Client: The target is a bacterial HTH MarR-type domain-containing protein: MTSEERLQKQKELIESLGRYYDKQGFQPIAGRLLGMLIVMDKEMFTFDEIVEELKISKSSASNAIKTLELMHAIEYKTLPGDRKRYFKLKTHDKFALVDDHKYKLQVTLDFLMKVIELKANKNTENAIFLDNMINMLDFFIEKFDDLKKEYLTQNKKEIF

The starting design is a 94-residue minibinder: SFFFFFFFNPDVYYFFRKLLISIFEYLLEIKKNKGPNPSVFRSMLSFGLSEASEFLGFDPEFIKELIDLAKENKNLLDKEDFELFFSFFFRRRR

Computed backbone of the complex, before any changes:
């Protein structure tokens, strides 16, 4: 297979991903951008390169990038001596998203515990509500650790 | 929405699915053991449903599992609990 033939097949695959996401009701240009980053040999692209490669408007490219950044699918980096942003697939520890959510729940739990500690009357309806939410969050957080341990023991997969 | 992340990390998807099902099992156990008053219970249920909606969206397999769990415990859930529970599965956005 020539390099030109391989590139053409890569471009066809990117468009197929875009159509798939359109059928699912998602933003199809975001799907094509994600597909481009997955499929193409080139691992990072500037904004202008994305516009050129996907043949889309600058506003469409900007919206797609924003969507994928908010979803934690892509990130950007800068290179020494170059002020342009280069967009690439975001590298994840498999459990980075899980650990981030656990951290946010822990912060919320710690805040609620301080709130109830300072209440003069801990038997009001509001204090009872907070105490029940604290117990639920505590269970949720403990379950994160239990399930992560169970997964690692059963599957023996590497963690990034 | 975490849809794209789970598309490339199916084992993390199943981790979140198990975690969220465990939350609903916790809520059902609280209800069985005569937990807090109905208003507090429904606030806790709303939190669990909001977490499920944020992470798993309208995944048909997850929704089916939750519906099956609710059916298995229909004698614990009152009318308002079912109305809240089903509002997350039959809500349409245009």
């Amino acid at each position: 297979m020539t390099s030109e033939e391989r590139l053409q097949k890569q471009k066809e695959l990117i468009e197929s991903l875009g159509r798939y996401y359109d059928k699912q009701g998602f933003q199809p240009i975001a799907g094509r951008l994600l597909g481009m980053l997955i499929v193409m040999d080139k691992e990072m692209f500037t904004f202008d390169e994305i516009v050129e490669e996907l043949k889309i408007s600058k506003s469409s490219a900007s919206n797609a990038i924003k969507t994928l950044e908010l979803m934690h699918a892509i990130e950007y980096k800068t290179l020494p001596g170059d002020r342009k942003r280069y967009f690439k697939l975001k590298t994840h520890d498999k459990f980075a998203l899980v650990d981030d959510h656990k951290y946010k729940l822990q912060v919320t739990l710690d805040f609620l515990m301080k709130v109830i500690e300072l209440k003069a009357n801990k038997n009001t309806e509001n204090a009872i509500f907070l105490d029940n939410m604290i117990n639920m969050l505590d269970f949720f957080i403990e379950k994160f650790d239990d399930l992560k341990k169970e997964y690692l023991t059963q599957n023996k997969k590497e963690i990034f | 929405s975490f849809f794209f992340f789970f598309f490339f990390n199916p084992d993390v998807y199943y981790f979140f699915r198990k975690l969220l099902i465990s939350i609903f099992e916790y809520l059902l156990e609280i209800k069985k053991n005569k937990g807090p008053n109905p208003s507090v219970f429904r606030s806790m249920l709303s939190f669990g449903l909001s977490e499920a909606s944020e992470f798993l969206g309208f995944d048909p397999e997850f929704i089916k599992e939750l519906i099956d769990l609710a059916k298995e415990n229909k004698n614990l859930l009152d009318k308002e609990d079912f109305e809240l529970f089903f509002s997350f599965f039959f809500r349409r956005r245009r």

Where do they meet?

Consultant: On a largely helical, hydrophobic surface. The binder's first helix lies against target Tyr21, Leu34 and Leu97, its second runs from target Lys94 past Phe144 and Phe140 to Met136, and its third covers target Phe129, Met136 and His101. All structures and binding effects here are computed, not measured.

Client: Is the F4Y/F47H variant likely to gain or lose affinity?

Consultant: Likely to lose a great deal. Binder Phe4 sits against target Tyr21, Leu34 and Met71, and binder Phe47 against Met133, Met136 and Leu137. Added polarity may suit these greasy patches poorly, but the variant cannot be placed reliably. The starting design remains the baseline.

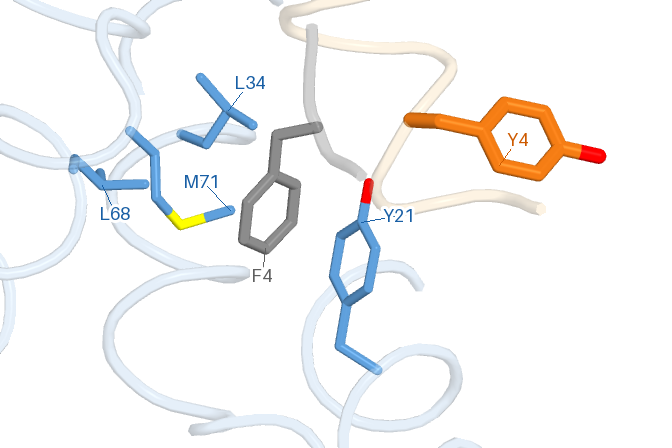
F4Y laid onto the earlier pose, with the old side chain gray, the new one orange, and target Tyr21, Leu34, Leu68 and Met71 blue. Here and below, any dashes link polar atoms that lie close in one sampled model; only those that persist from model to model count as bonds in the text.

Client: What would you expect from P36Q/E51I?

Consultant: Expect much weaker binding. Binder Pro36 touches target Asn132, while binder Glu51 meets Phe140 and hydrogen-bonds to His101. Isoleucine cannot make that bond, a possible cause, though the new pose is uncertain.

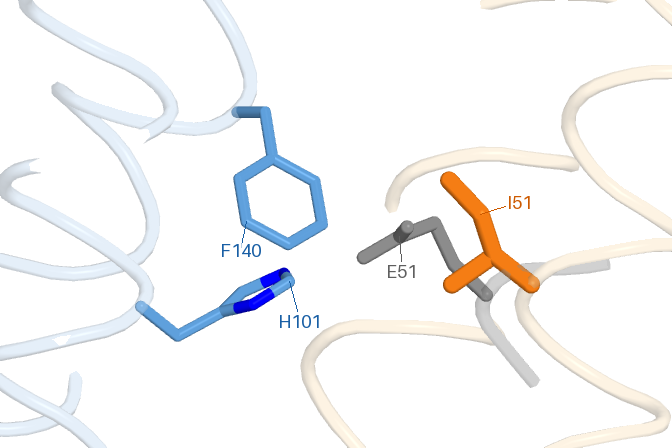
E51I beside target His101 and Phe140.

Client: Can F4W/F7K out-bind the baseline?

Consultant: Yes, it is predicted to, and it becomes the baseline. Binder Trp4 keeps target Tyr21 and Leu34, though not Met71. Binder Phe7 only grazes Tyr21, and Lys7 has no steady partner here. The larger ring may fit better, or shedding a little-used hydrophobic group may help; this trial cannot separate them.

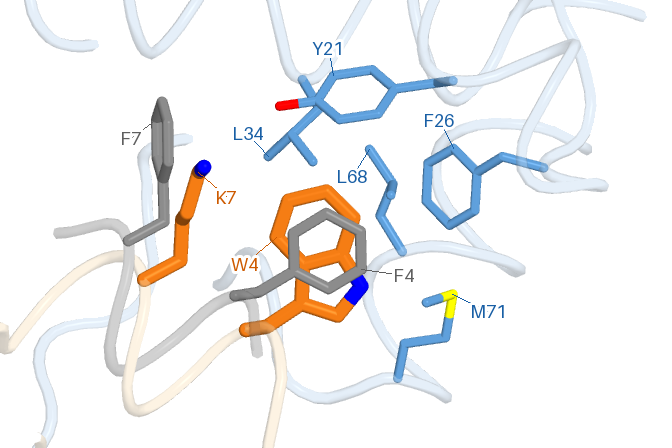
F4W/F7K with target Tyr21, Phe26, Leu34 and Met71.

Client: What's the binding outcome of L19A/I23L/P36M?

Consultant: A predicted improvement, so all three carry forward. In the binder's second helix, Ala19 keeps target Phe144 but gives up Phe140, Lys143 and Leu147, while Leu23 trades target Phe139 for Met136. Binder Met36 only brushes Asn132. Binder Phe16 now reaches Phe144 and Leu20 reaches Phe140, suggesting that alanine lets its neighbors settle closer.

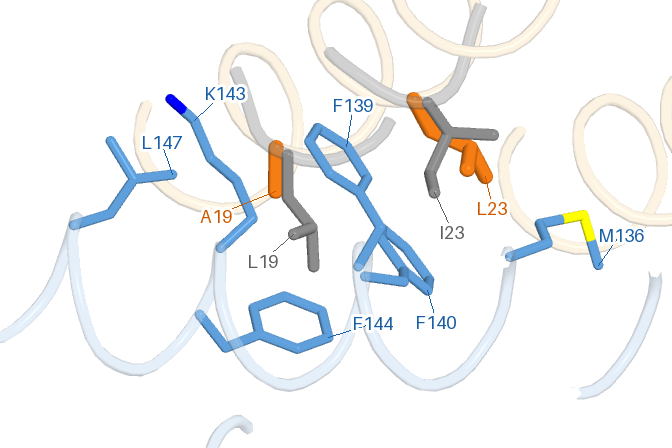
L19A/I23L facing target Met136, Phe139, Phe140 and Phe144.

Client: Does F15W/Y26H improve or worsen binding?

Consultant: It worsens predicted binding sharply. Binder Phe15 nestles among target Phe95, Val98, Phe144, Leu147 and Lys148; tryptophan, perhaps too bulky, meets only Leu147 and Tyr151. At binder position 26, histidine gains a hydrogen bond to target Asn135 but loses Met136.

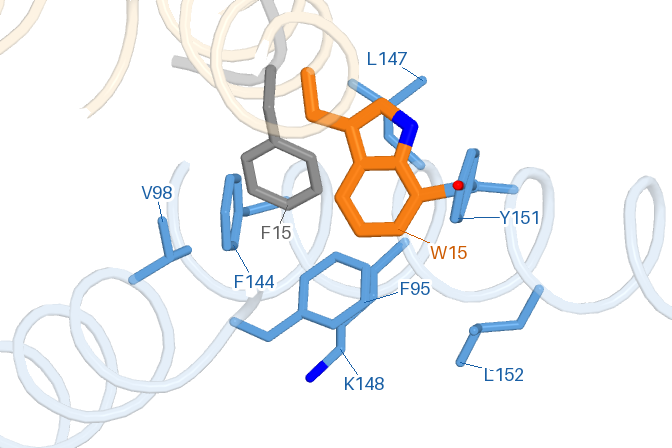
F15W among target Phe95, Val98, Phe144, Leu147 and Tyr151.

Client: Will D11F/A19E/M36I let the binder engage more strongly?

Consultant: No, less strongly, by prediction. Binder Phe11 replaces aspartate's salt bridge to target Lys94 and hydrogen bond to Tyr151 with nonpolar contact. Binder Glu19 bonds to the backbone of target Phe144 but brings charge among hydrophobic groups, and Ile36 stays peripheral. The pose also shifts, making blame hard to assign.

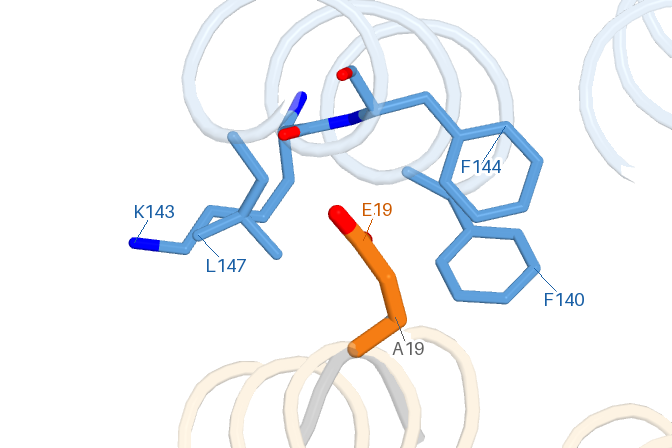
A19E near target Phe140, Lys143, Phe144 and Leu147, with the old binder laid onto the new pose.

Client: Is F2Y/L20H/M44K likely to gain or lose affinity?

Consultant: Likely to lose heavily, and no dependable pose emerges. Binder Phe2 rests on target Leu97, Leu20 on Phe140, and Met44 on Asn132 and Met136. Each replacement is more polar, and burying such groups probably costs too much.

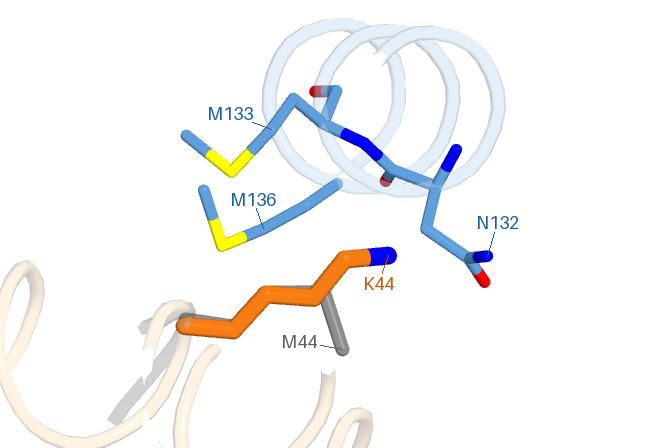
M44K laid onto the earlier pose, near target Asn132, Met133 and Met136.

Client: What would you expect from F15I/K18R?

Consultant: Expect stronger binding, probably; this is the new baseline. Binder Ile15 keeps phenylalanine's partners except target Val98. Binder Arg18 stays against target Leu147 but lacks lysine's salt bridge to Glu150. The contacts alone don't explain the gain.

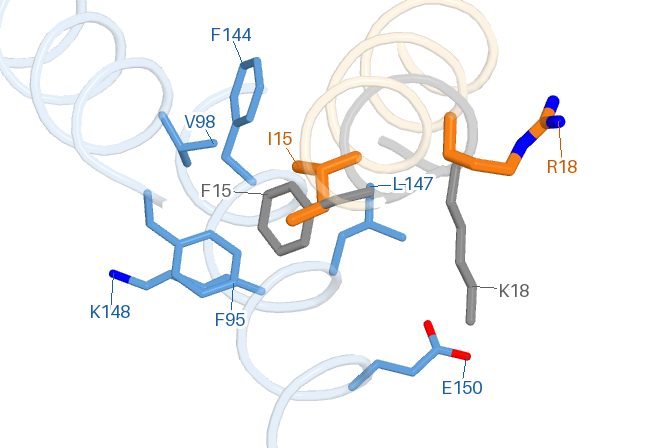
F15I/K18R with target Phe95, Val98, Phe144, Leu147 and Glu150.

Client: Can F3A/S50G out-bind the baseline?

Consultant: No, it is a predicted tie, so the baseline stays. Binder Ala3 loses phenylalanine's contact with target Gln24, which seems dispensable. Position 50 has no lasting target contact either way.

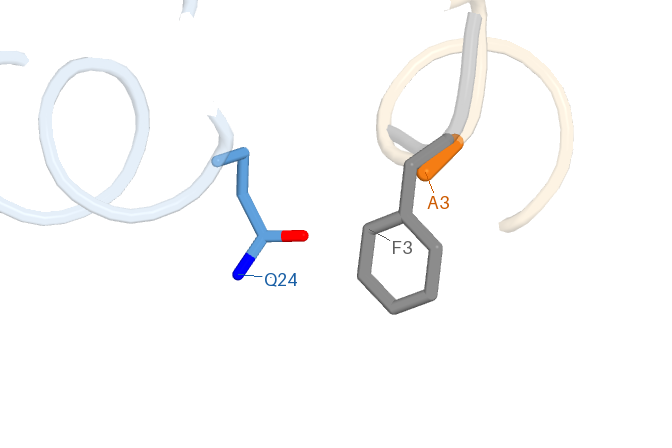
F3A near target Gln24, with the old binder laid onto the new pose.

Client: What's the outcome of S1G/L20I?

Consultant: No meaningful shift in predicted binding, and neither change is kept. The binder's first residue has no steady partner, and Ile20 meets target Phe140 as leucine does, so either shape appears acceptable.

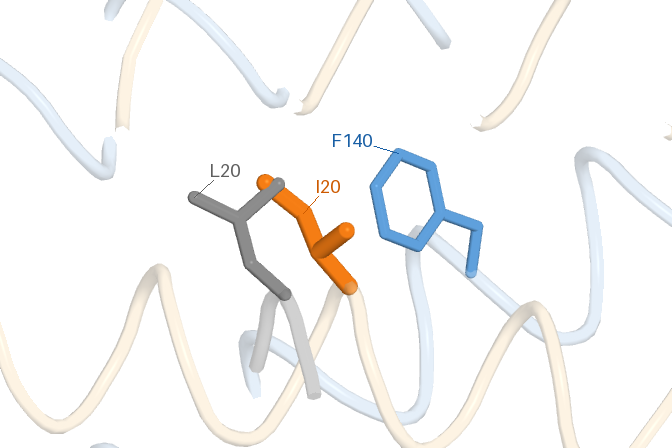
L20I against target Phe140.

Client: Does F16I/L23M/M36F improve or worsen binding?

Consultant: It is predicted to worsen it greatly. Binder Phe16 spans target Leu97, Val98, His101 and Phe144, whereas isoleucine reaches only Val98. Binder Met23 keeps leucine's partners and Phe36 settles on target Asn132, so the lost ring at 16 is the likeliest cause.

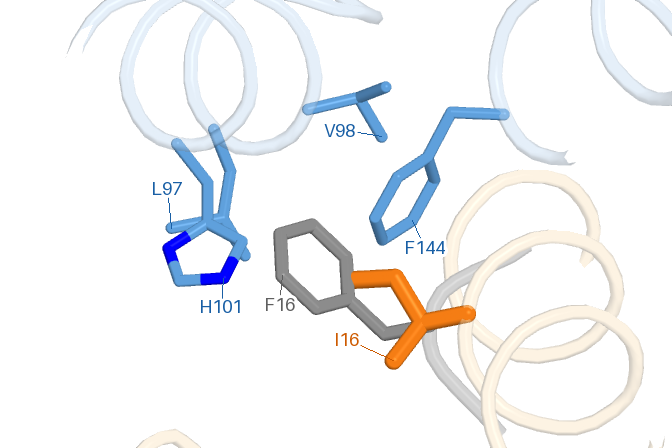
F16I among target Leu97, Val98, His101 and Phe144.

Client: Will F8L/D11E let the binder engage more strongly?

Consultant: No, about as strongly in the model, so the baseline holds. Binder Leu8 keeps target Ile38 but loses Leu34. Binder Glu11 retains the Lys94 salt bridge and adds Phe95, while losing the hydrogen bond to Tyr151.

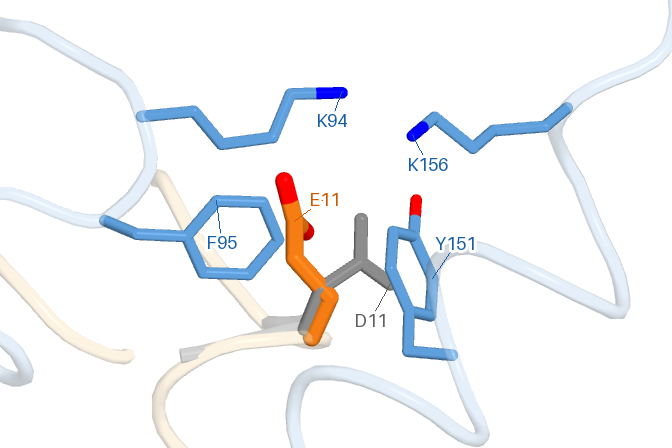
D11E with target Lys94, Phe95, Tyr151 and Lys156.

Client: Is D11E/S22A likely to gain or lose affinity?

Consultant: Likely neither, and it isn't carried forward. Binder Glu11 again pairs with target Lys94, and Ala22 touches target Phe139 and Lys143 just as serine does. The hydroxyl looks unnecessary.

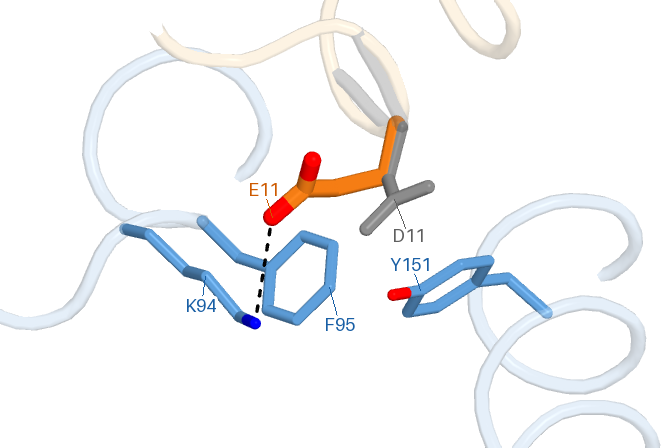
D11E near target Lys94, Phe95 and Tyr151, with the old binder laid onto the new pose.

Client: What would you expect from M44W/F55S?

Consultant: Expect weaker binding. In the binder's third helix, Trp44 reaches the same target residues as methionine, Asn132 and Met136, while Ser55 lets go of His101. Binder Tyr26 also loses Met136. Crowding at 44 or the missing ring at 55 could be responsible.

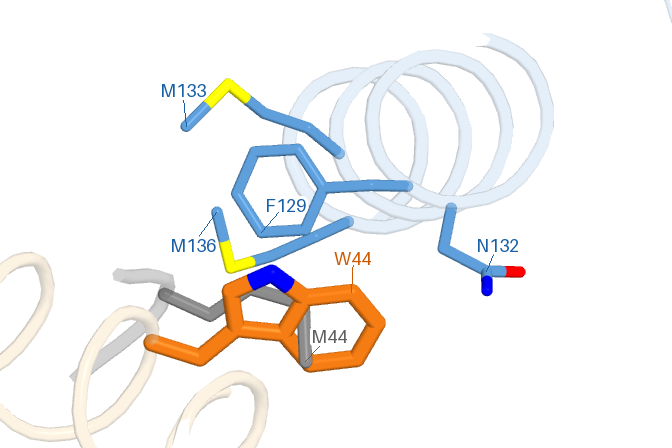
M44W beside target Phe129, Asn132, Met133 and Met136.

Client: Can A19R/F47Y out-bind the baseline?

Consultant: No, it is predicted to fall far short, with no trustworthy placement. Binder Ala19 faces target Phe144, and Phe47 faces Met136, Leu137 and Phe140. A long charged chain and an added hydroxyl could each disrupt this nonpolar surface.

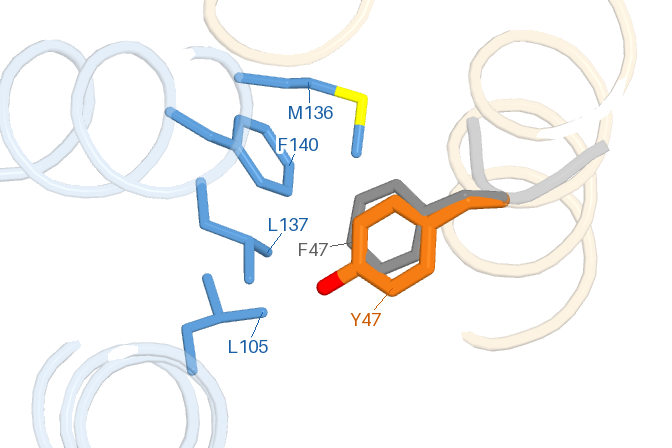
F47Y laid onto the earlier pose, near target Leu105, Met136, Leu137 and Phe140.

Client: What's the outcome of L23I/F55Y?

Consultant: A reduction in predicted binding. Binder Ile23 adds target Phe139, and Tyr55 adds Leu97 and a hydrogen bond to His101. However, binder Phe47 and Glu51 both lose target Phe140, so the local gains may come at the expense of fit elsewhere.

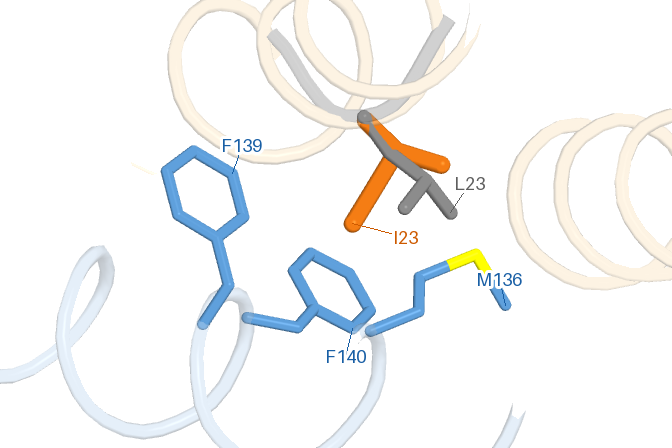
L23I against target Met136, Phe139 and Phe140.

Client: Does F3I/F16H/F47L improve or worsen binding?

Consultant: It worsens computed binding severely. Binder His16 hydrogen-bonds to target His101 but loses Leu97, and binder Leu47 keeps Met136 without reaching Leu137 or Phe140. Binder Ile3 leaves target Gln24 and skims Tyr20. Since position 3 tolerates alanine, the other changes are the stronger suspects.

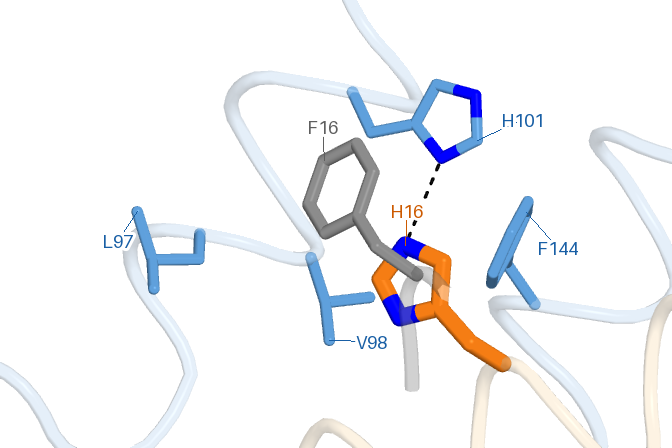
F16H among target Leu97, Val98, His101 and Phe144.

Client: Will A19L/F55Y let the binder engage more strongly?

Consultant: No, less strongly, as modeled. Binder Leu19 regains target Phe140 and Lys143, and Tyr55 hydrogen-bonds to His101, but binder Phe16 loses Leu97 and His101. Either larger side chain might displace that ring.

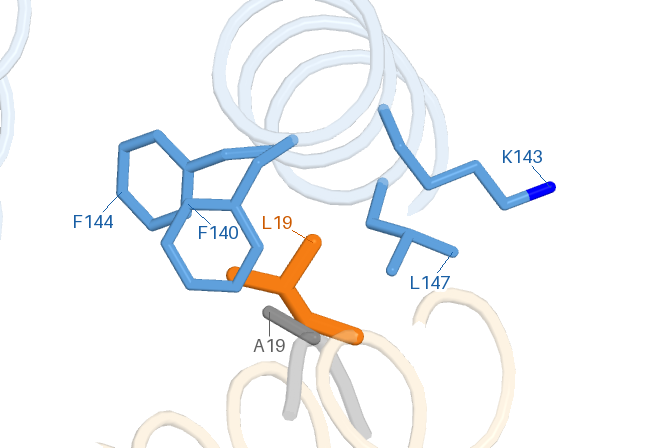
A19L facing target Phe140, Lys143, Phe144 and Leu147.

Client: Which design is best overall?

Consultant: The one carrying F4W/F7K/F15I/K18R/L19A/I23L/P36M: SFFWFFKFNPDVYYIFRRALISLFEYLLEIKKNKGMNPSVFRSMLSFGLSEASEFLGFDPEFIKELIDLAKENKNLLDKEDFELFFSFFFRRRR

It is predicted to bind far better than the start, with a confidently modeled interface. In that complex, binder Trp4 lies against target Tyr21, Phe26 and Met71, and binder Lys7 hydrogen-bonds to target Tyr20.

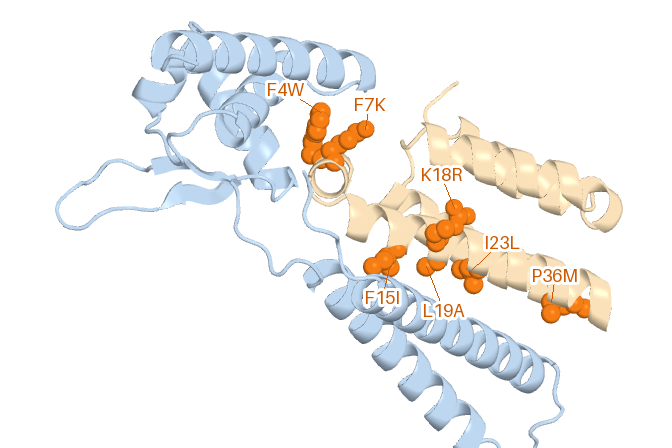
The final complex, with the target pale blue, the binder pale orange, and side chains that differ from the start as orange spheres.

Client: What does this target want from a binder?

Consultant: The predictions favor a closely fitted hydrophobic face, though grouped changes make each position's role an inference. They favor binder phenylalanines at 16, bridging target Leu97 and Phe144; at 47, against Met136, Leu137 and Phe140; and at 55, beside His101. Around these, they favor tryptophan at 4, isoleucine at 15, a small alanine at 19, aliphatic chains at 20 and 23, and methionine at 44. Polar partners suit particular spots: either acidic residue at 11 for target Lys94, and glutamate at 51 for target His101.

Binder positions 1, 3, 8, 22 and 50 appear to tolerate smaller side chains. The predictions disfavor extra bulk at 15, 19 and 44, charge or polarity in the hydrophobic core, and giving up a well-seated phenylalanine for a new hydrogen bond.